The surface this nanobody covers is built mostly from loops and helices, with hydrophobic side chains lying among charged ones. It belongs to a bacterial AB hydrolase-1 domain-containing protein.

Target sequence: MVETRILTPRGVTLAGTFVSPVDSVDAAVLFSHSFLADRHSAEHFDRLARQYRAAGYATLEFDYSGHGQSGDEIITLDAEVEDLRAASGWLADQGYSRQIVHAHSFGASVALTARPKAVLTYILSSPRIGPMSVDWRQIFSEDQLADLEQIGATTIPDDSASMRRQFTISKQTLADLSMGDANKLLAGLDKPTLIIHDATDAEFGLLEMTQEAFPLLPNGSRVEVAQDAFFGESINVEALDAPSLEWVRRWVPVVRGR

Starting nanobody: EVQLVESGGGVVQPGGSLRLSCVASRIPFRFSNMAWYRQTPGNQRDWLATILISGETNYADSVKGRFTVSRDNAKNTVYLQMNSLRPEDTALYYCRDYDRGYWGQGTLVTVSS

Structure prediction before any mutation:
Amino acid sequence: MVETRILTPRGVTLAGTFVSPVDSVDAAVLFSHSFLADRHSAEHFDRLARQYRAAGYATLEFDYSGHGQSGDEIITLDAEVEDLRAASGWLADQGYSRQIVHAHSFGASVALTARPKAVLTYILSSPRIGPMSVDWRQIFSEDQLADLEQIGATTIPDDSASMRRQFTISKQTLADLSMGDANKLLAGLDKPTLIIHDATDAEFGLLEMTQEAFPLLPNGSRVEVAQDAFFGESINVEALDAPSLEWVRRWVPVVRGR
Amino acid sequence: EVQLVESGGGVVQPGGSLRLSCVASRIPFRFSNMAWYRQTPGNQRDWLATILISGETNYADSVKGRFTVSRDNAKNTVYLQMNSLRPEDTALYYCRDYDRGYWGQGTLVTVSS
Repeated sequence: MVETRILTPRGVTLAGTFVSPVDSVDAAVLFSHSFLADRHSAEHFDRLARQYRAAGYATLEFDYSGHGQSGDEIITLDAEVEDLRAASGWLADQGYSRQIVHAHSFGASVALTARPKAVLTYILSSPRIGPMSVDWRQIFSEDQLADLEQIGATTIPDDSASMRRQFTISKQTLADLSMGDANKLLAGLDKPTLIIHDATDAEFGLLEMTQEAFPLLPNGSRVEVAQDAFFGESINVEALDAPSLEWVRRWVPVVRGR
Repeated sequence: EVQLVESGGGVVQPGGSLRLSCVASRIPFRFSNMAWYRQTPGNQRDWLATILISGETNYADSVKGRFTVSRDNAKNTVYLQMNSLRPEDTALYYCRDYDRGYWGQGTLVTVSS
């Protein structure tokens, strides 16, 4: 595992883990984690990264600004779009000009908005391709609502194992989470895209959103529904991840070299 | 350490009621979509009910109209109110944080005369 640092145009430093197999040439998987997560995505991405590397792809797992070990910042869609583009640029500078984005949940919205030029295909796990109607007043404490009103930002504790003590969000963060629109997110998408839902996504309304959005996807795109959950204990990881591995081999086959 | 702790299980007669609680700690509960499942020996866990961060709820057909899921964000707690209990509701009941993938240890409900 190689710790890496990626400087963004805003001057925020992103922390990540880059691993290159000995025989890799120019193909890499770039991960895009979800809101209030980190580069590991509750070990979901670590598992996938190991399998992608065994198949000959380099992998970059990184923390978005305001997450994990990256520089602190108010979490916004615009900032994460720049972060993903910076990470893609960093990979290209390392010689990885044939990229796959593997994104989870809100990380899919970031990826579909960013569309880094080196990306040849997208894999989107449990994406929310539609709006979310939420009364934020029912979610936040009175102190958090007061902070949003008085200073335009508030914090959410991060009591995970990471060294980060909190996330900072704003009214713009909430707007970014709420205002998903399949037509906007998918407009002009010309790269084949795999959407993967786990066995529990139907219980959270995500399959219906995907069914409604599917006609907007470019030719060659596909939807898979796994027989197991992405997270938790009893996982058949080989069967769960096989559609992703099959997909990358089809659309971004590795060039054997060196 | 992350904890999801279920409680409120016990022995109840058919037609009775129980209220289960799941107290969460060390997760951003207000941004967690929560669900209830149950499991009988030798079977997979069955989904029962979901409550989203928005407050929206959804139910499996087998419990719709009898079970009600709710949440109290101030207490980091999700509830399952179970009414009109039947012997086939006998199971180990789990809560889950969907977004983080955590499961509780479960609370046993036995419906017998």

All structures and outcomes here are computed, with no assay behind them. Numbering runs sequentially along each chain rather than by an antibody scheme. Swaps are always in the binder, and each variant is built on and compared with the best design so far, called the reference.

In CDR3, R96 hydrogen-bonds to target T200 and the F231 backbone, while R100 grazes target L36, A42 and F231. Is binding up, down or flat after R96L+R100L?

Prediction: Up, and this becomes the reference. L96 rests against target T200 and L100 against A37. Binder Y98 gains packing on target T200 and D201, though R30 leaves target F140 and S141. Compact nonpolar side chains may fit better here, but neither swap can be credited alone.

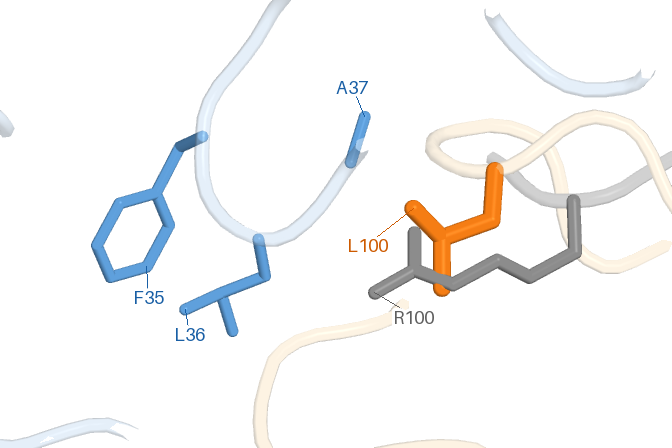
R100L beside target F35, L36 and A37, with the old side chain gray, the new one orange and target residues blue. Only one of the repeated predictions is pictured each time, with dashes for its possible hydrogen bonds; the text follows the consensus of the predictions, so the two can differ.

Binder N33 touches target F204, and Y98 lies against target T200, D201, F204 and L206, hydrogen-bonding to D201. Is N33L+Y98N affinity-enhancing, affinity-reducing or neutral?

Prediction: Strongly affinity-reducing. The binder can no longer be placed reliably. Losing tyrosine's broad ring is a plausible cause, though N33L may contribute.

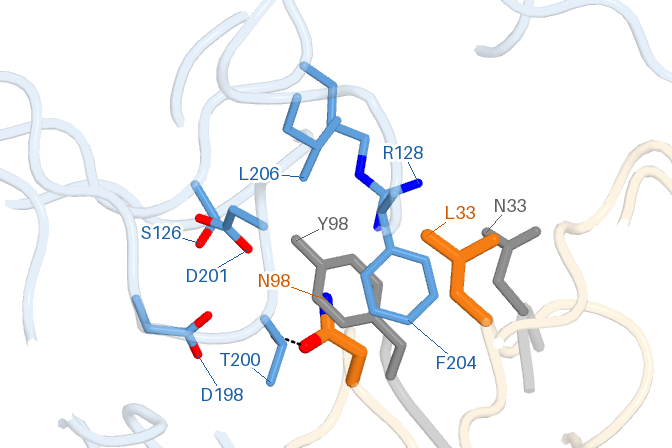
Y98N and N33L, with target T200, D201, F204 and L206.

In CDR2, L52 also leans on target F204. We need a binder at least as good as the reference: does L52F clear that bar?

Prediction: No, it falls far short. F52 still meets target F204, while binder L100 loses target A37. The contacts hardly explain so large a drop; perhaps the bulkier ring disturbs the binder's seating.

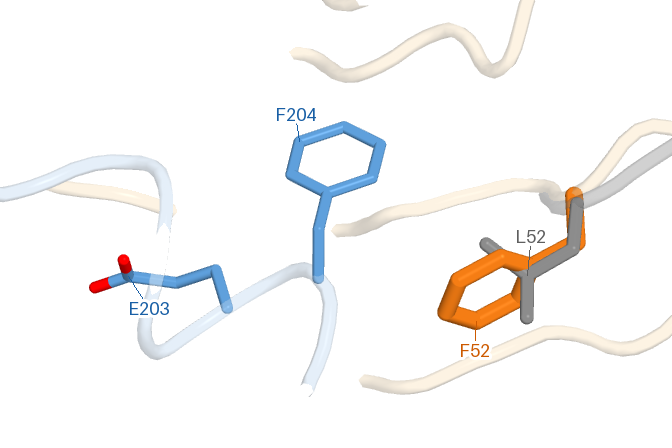
L52F beside target E203 and F204.

In CDR1, F31 nestles among target F35, L36, W136, F140 and I156, while CDR3's D99 forms a salt bridge with target R128. Does F31R+D99E retain, exceed or fall short of the reference's binding?

Prediction: It falls short. The binder docks differently, leaving R31 without a stable partner and E99 near the like charge of target E224. Arginine probably suits the hydrophobic pocket poorly, but the two effects cannot be separated.

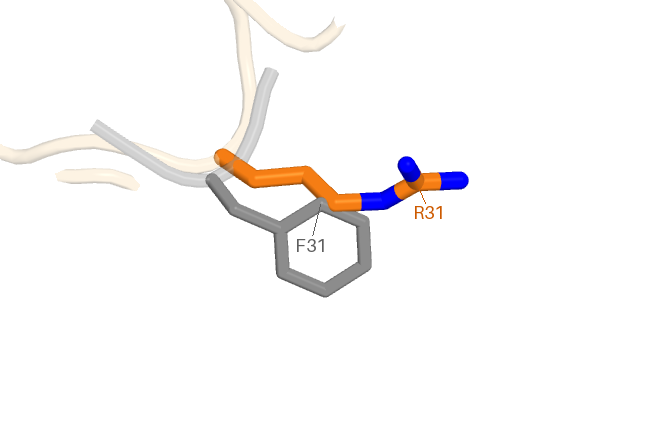
F31R, with the old binder laid onto the new pose and no target residue near enough to draw.

Binder R26 touches target D159, and I53 sits against target V134, W136 and I139. If R26Y+I53F were built, would it beat the reference?

Prediction: Probably not; it would fall far short. No dependable binding arrangement emerges. Aromatic rings may be awkward at either site, but the contacts cannot tell us which.

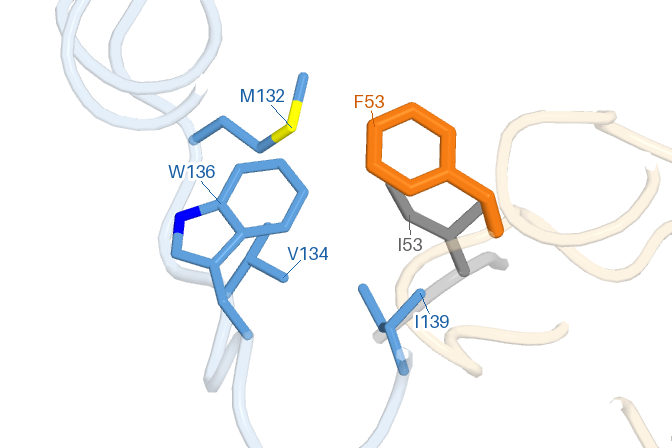
I53F with target M132, V134, W136 and I139.

Stay with I53 and its nonpolar target neighbours V134, W136 and I139. Would you rate I53K positive, negative or null for affinity?

Prediction: Negative, most likely. The binder shifts to another pose, where K53 forms a salt bridge with target E224. The original patch probably disfavors a charge, and a new ion pair elsewhere need not compensate.

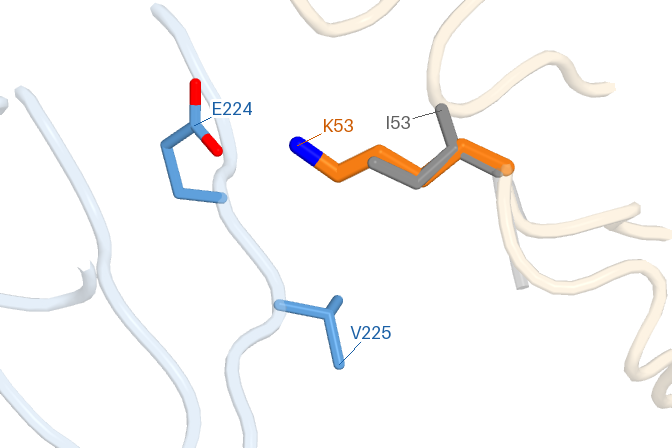
I53K near target E224 and V225, with the old binder laid onto the new pose.

Binder P28 rests on target L36, and S54 just brushes target S133. Does binding go up, go down or stay flat with P28F+S54T?

Prediction: Down, by a lot. F28 contacts target I156 and P157 instead of L36, while T54 skims target S133 and V134. The ring may be too large for proline's place, though T54 could share the blame.

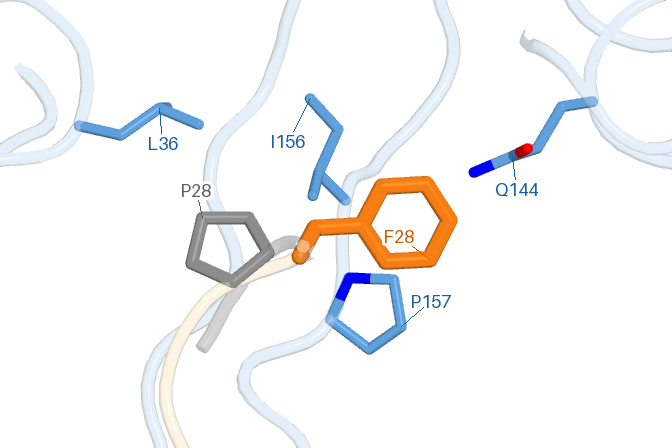
P28F with target L36, Q144, I156 and P157.

Again P28 rests on target L36, while binder M34 scarcely reaches target F204. How would you categorise P28V+M34W: affinity-enhancing, affinity-reducing or neutral?

Prediction: Affinity-enhancing, and both swaps join the reference. V28 keeps target L36 and adds F167, while W34 stays marginal. Binder R26 gains a salt bridge to target D158 and contact with S160, and I27 meets target P157. In exchange, R30 loses its hydrogen bond to the target I139 backbone, and F31 loses target F35. Valine may let CDR1 settle differently, although tryptophan could also reshape it from within.

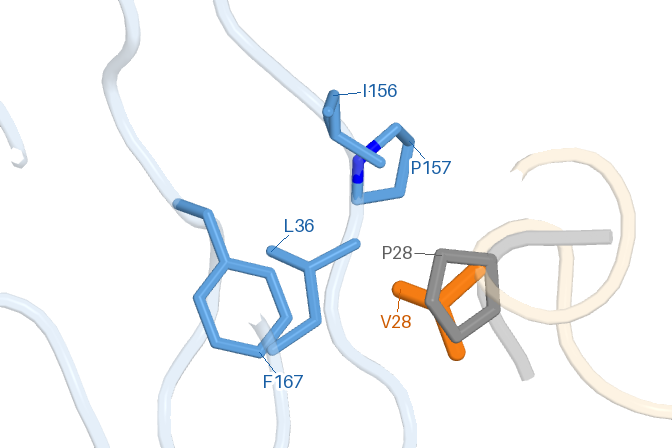
P28V with target L36, I156, P157 and F167.

Binder R26 now pairs with target D158 and lies along D159 and S160. If we must at least match the reference, does R26I qualify?

Prediction: No, it falls short. I26 keeps only target D159, and binder L100 loses target A37. This acidic loop probably rewards arginine's charge and reach, both of which isoleucine lacks.

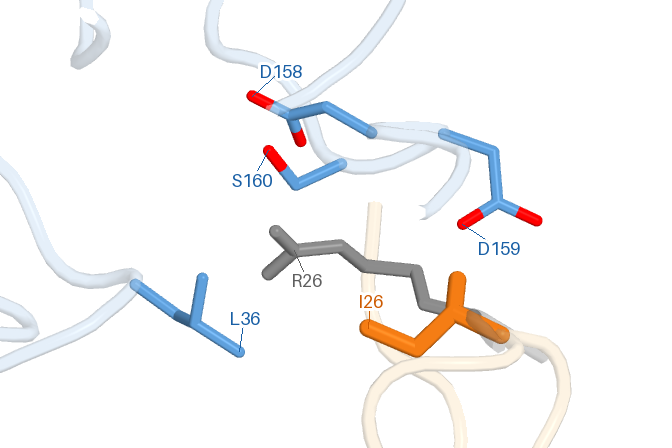
R26I with target L36, D158, D159 and S160.

Binder V28 touches target L36 and F167, and L96 touches target T200. Does V28N+L96I exceed the reference's binding, retain it or fall short?

Prediction: It falls far short, and the binder's placement becomes uncertain. A polar amide may sit badly between nonpolar neighbours, or isoleucine's branch near the backbone may unsettle CDR3.

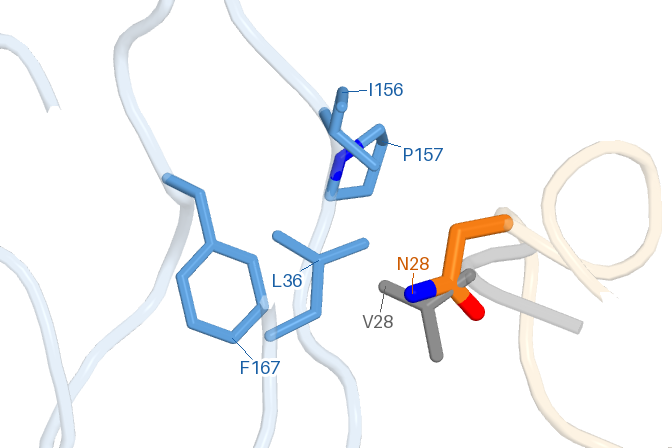
V28N with target L36, I156, P157 and F167.

Binder R26 engages target D158, D159 and S160, while F31 sits among target L36, I139, F140 and I156. Supposing we made R26Q+F31Y, would it outbind the reference?

Prediction: Probably not; it would trail badly. Q26 keeps target D159 and S160 but lacks the salt bridge. Y31 hydrogen-bonds to target Q144 but leaves L36, and binder L100 loses target A37. The new bond apparently cannot repay these losses.

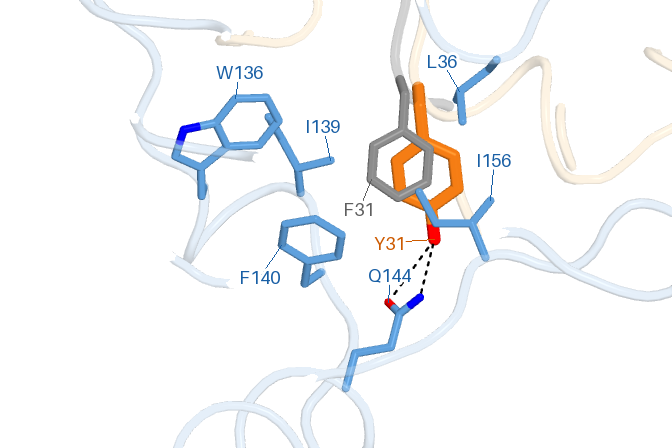
F31Y with target L36, I139, F140, Q144 and I156.

Now take F31 alone, amid target L36, I139, F140 and I156. Is F31L positive, negative or null for affinity?

Prediction: Negative, most likely. L31 touches the same residues, so the contacts offer no explanation. Leucine may simply fill the pocket less completely than a flat ring.

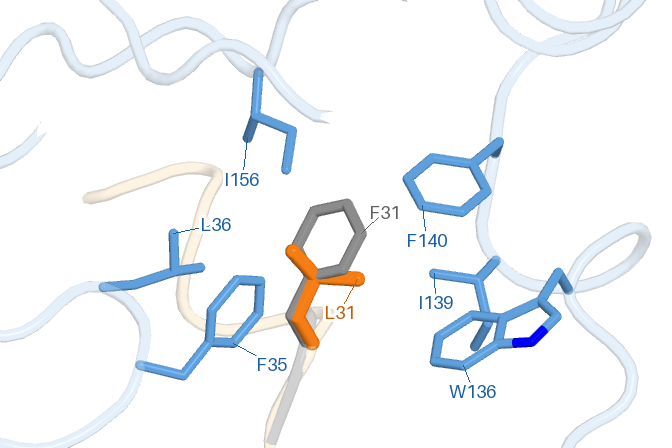
F31L with target F35, L36, W136, I139, F140 and I156.

In CDR1, I27 lies against target P157. Up, down or flat: where does I27T take binding?

Prediction: Up, and the swap enters the reference. T27 keeps target P157 and hydrogen-bonds to D159 through both its backbone and its side chain. Threonine is branched like isoleucine, so it probably preserves the fit while offering the acidic loop a hydroxyl.

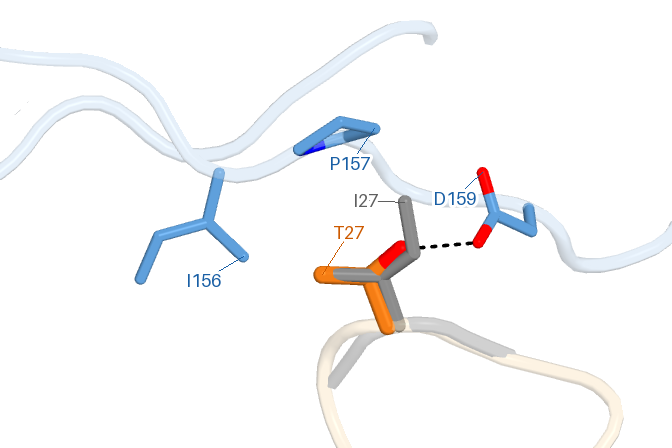
I27T with target I156, P157 and D159.

Binder S54 grazes target S133, while Y98 covers target T200, D201, F204 and L206 and hydrogen-bonds to D201. Does S54D+Y98I enhance affinity, reduce it or leave it unchanged?

Prediction: It reduces affinity sharply. D54 remains peripheral, and I98 retains only target F204. Binder A35 loses target F204, and L96 and W103 lose target T200, although N58 gains a hydrogen bond to the target E203 backbone. The missing tyrosine is the likelier cause, though it is not tested alone.

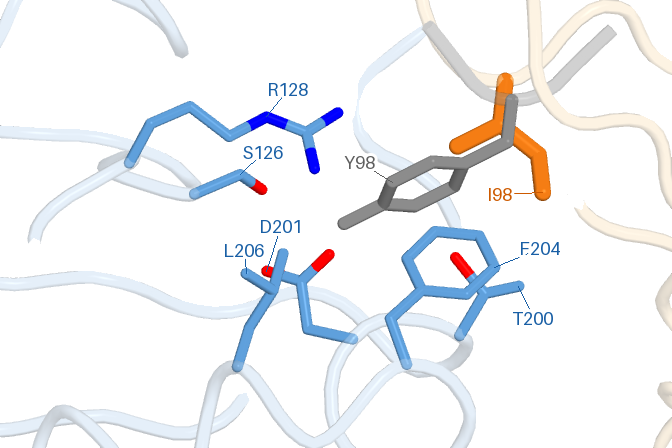
Y98I with target T200, D201, F204 and L206.

Binder R30 leans on target I139 and again hydrogen-bonds to its backbone, while I53 touches target V134 and I139. We want nothing weaker than the reference: does R30E+I53E pass?

Prediction: No, it misses by a wide margin. The pose changes, and neither glutamate finds a lasting contact. Carboxylates are probably costly to bury against this nonpolar patch, and they cannot donate hydrogen bonds as arginine does.

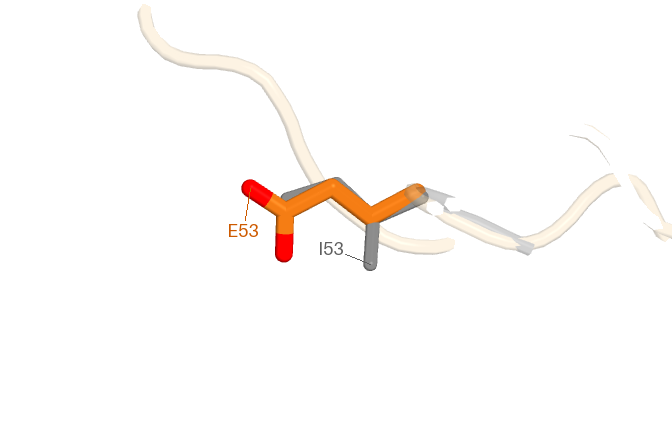
I53E, with the old binder laid onto the new pose and no target residue near enough to draw.

Binder T50 rests on target F204, and G101 lightly brushes target A42 and F231. Does T50N+G101Y match, exceed or fall short of the reference's binding?

Prediction: It falls short. Yet N50 keeps target F204 and hydrogen-bonds to the E203 backbone, Y101 meets target H44 and H104 with a hydrogen bond to the latter, and binder R45 and W103 reach target F230. These gains do not explain the result; strain or the burial of polar groups might outweigh them.

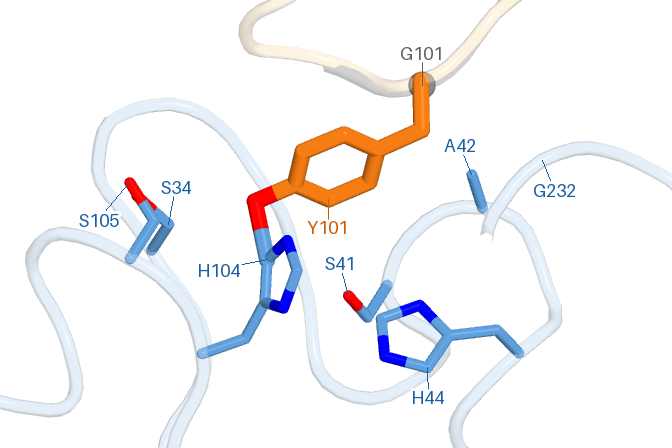
G101Y with target A42, H44, H104 and G232.

The best design overall is I27T+P28V+M34W+R96L+R100L, predicted to bind far better than the start through a confidently modelled interface.

Final sequence: EVQLVESGGGVVQPGGSLRLSCVASRTVFRFSNWAWYRQTPGNQRDWLATILISGETNYADSVKGRFTVSRDNAKNTVYLQMNSLRPEDTALYYCLDYDLGYWGQGTLVTVSS

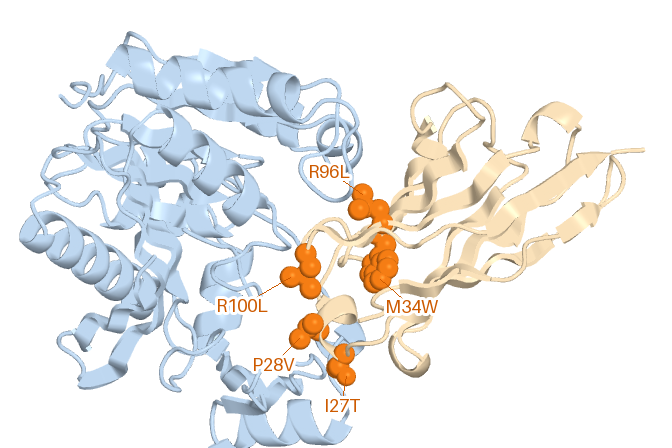
The whole final complex, with the target pale blue, the binder pale orange and side chains that differ from the start as orange spheres.

So what does this target want? Along its acidic loop at D158 and D159, the predictions favor a positive charge at binder position 26 and a small hydrogen-bond donor, threonine, at 27. Its hydrophobic surface around L36, I139 and F140 suits phenylalanine at 31, isoleucine at 53 and valine at 28, the last adopted together with W34. Around target T200, D201 and F204, they favor tyrosine at 98 and leucine at 52 and 96, with another leucine at 100 reaching target A37.

The predictions argue against charges facing the hydrophobic patches, extra bulk at binder position 52, and replacing R26 or F31. On the weaker evidence of paired swaps, they also disfavor replacing Y98 or putting a large or polar residue at 28. Additional contacts alone do not guarantee better predicted binding.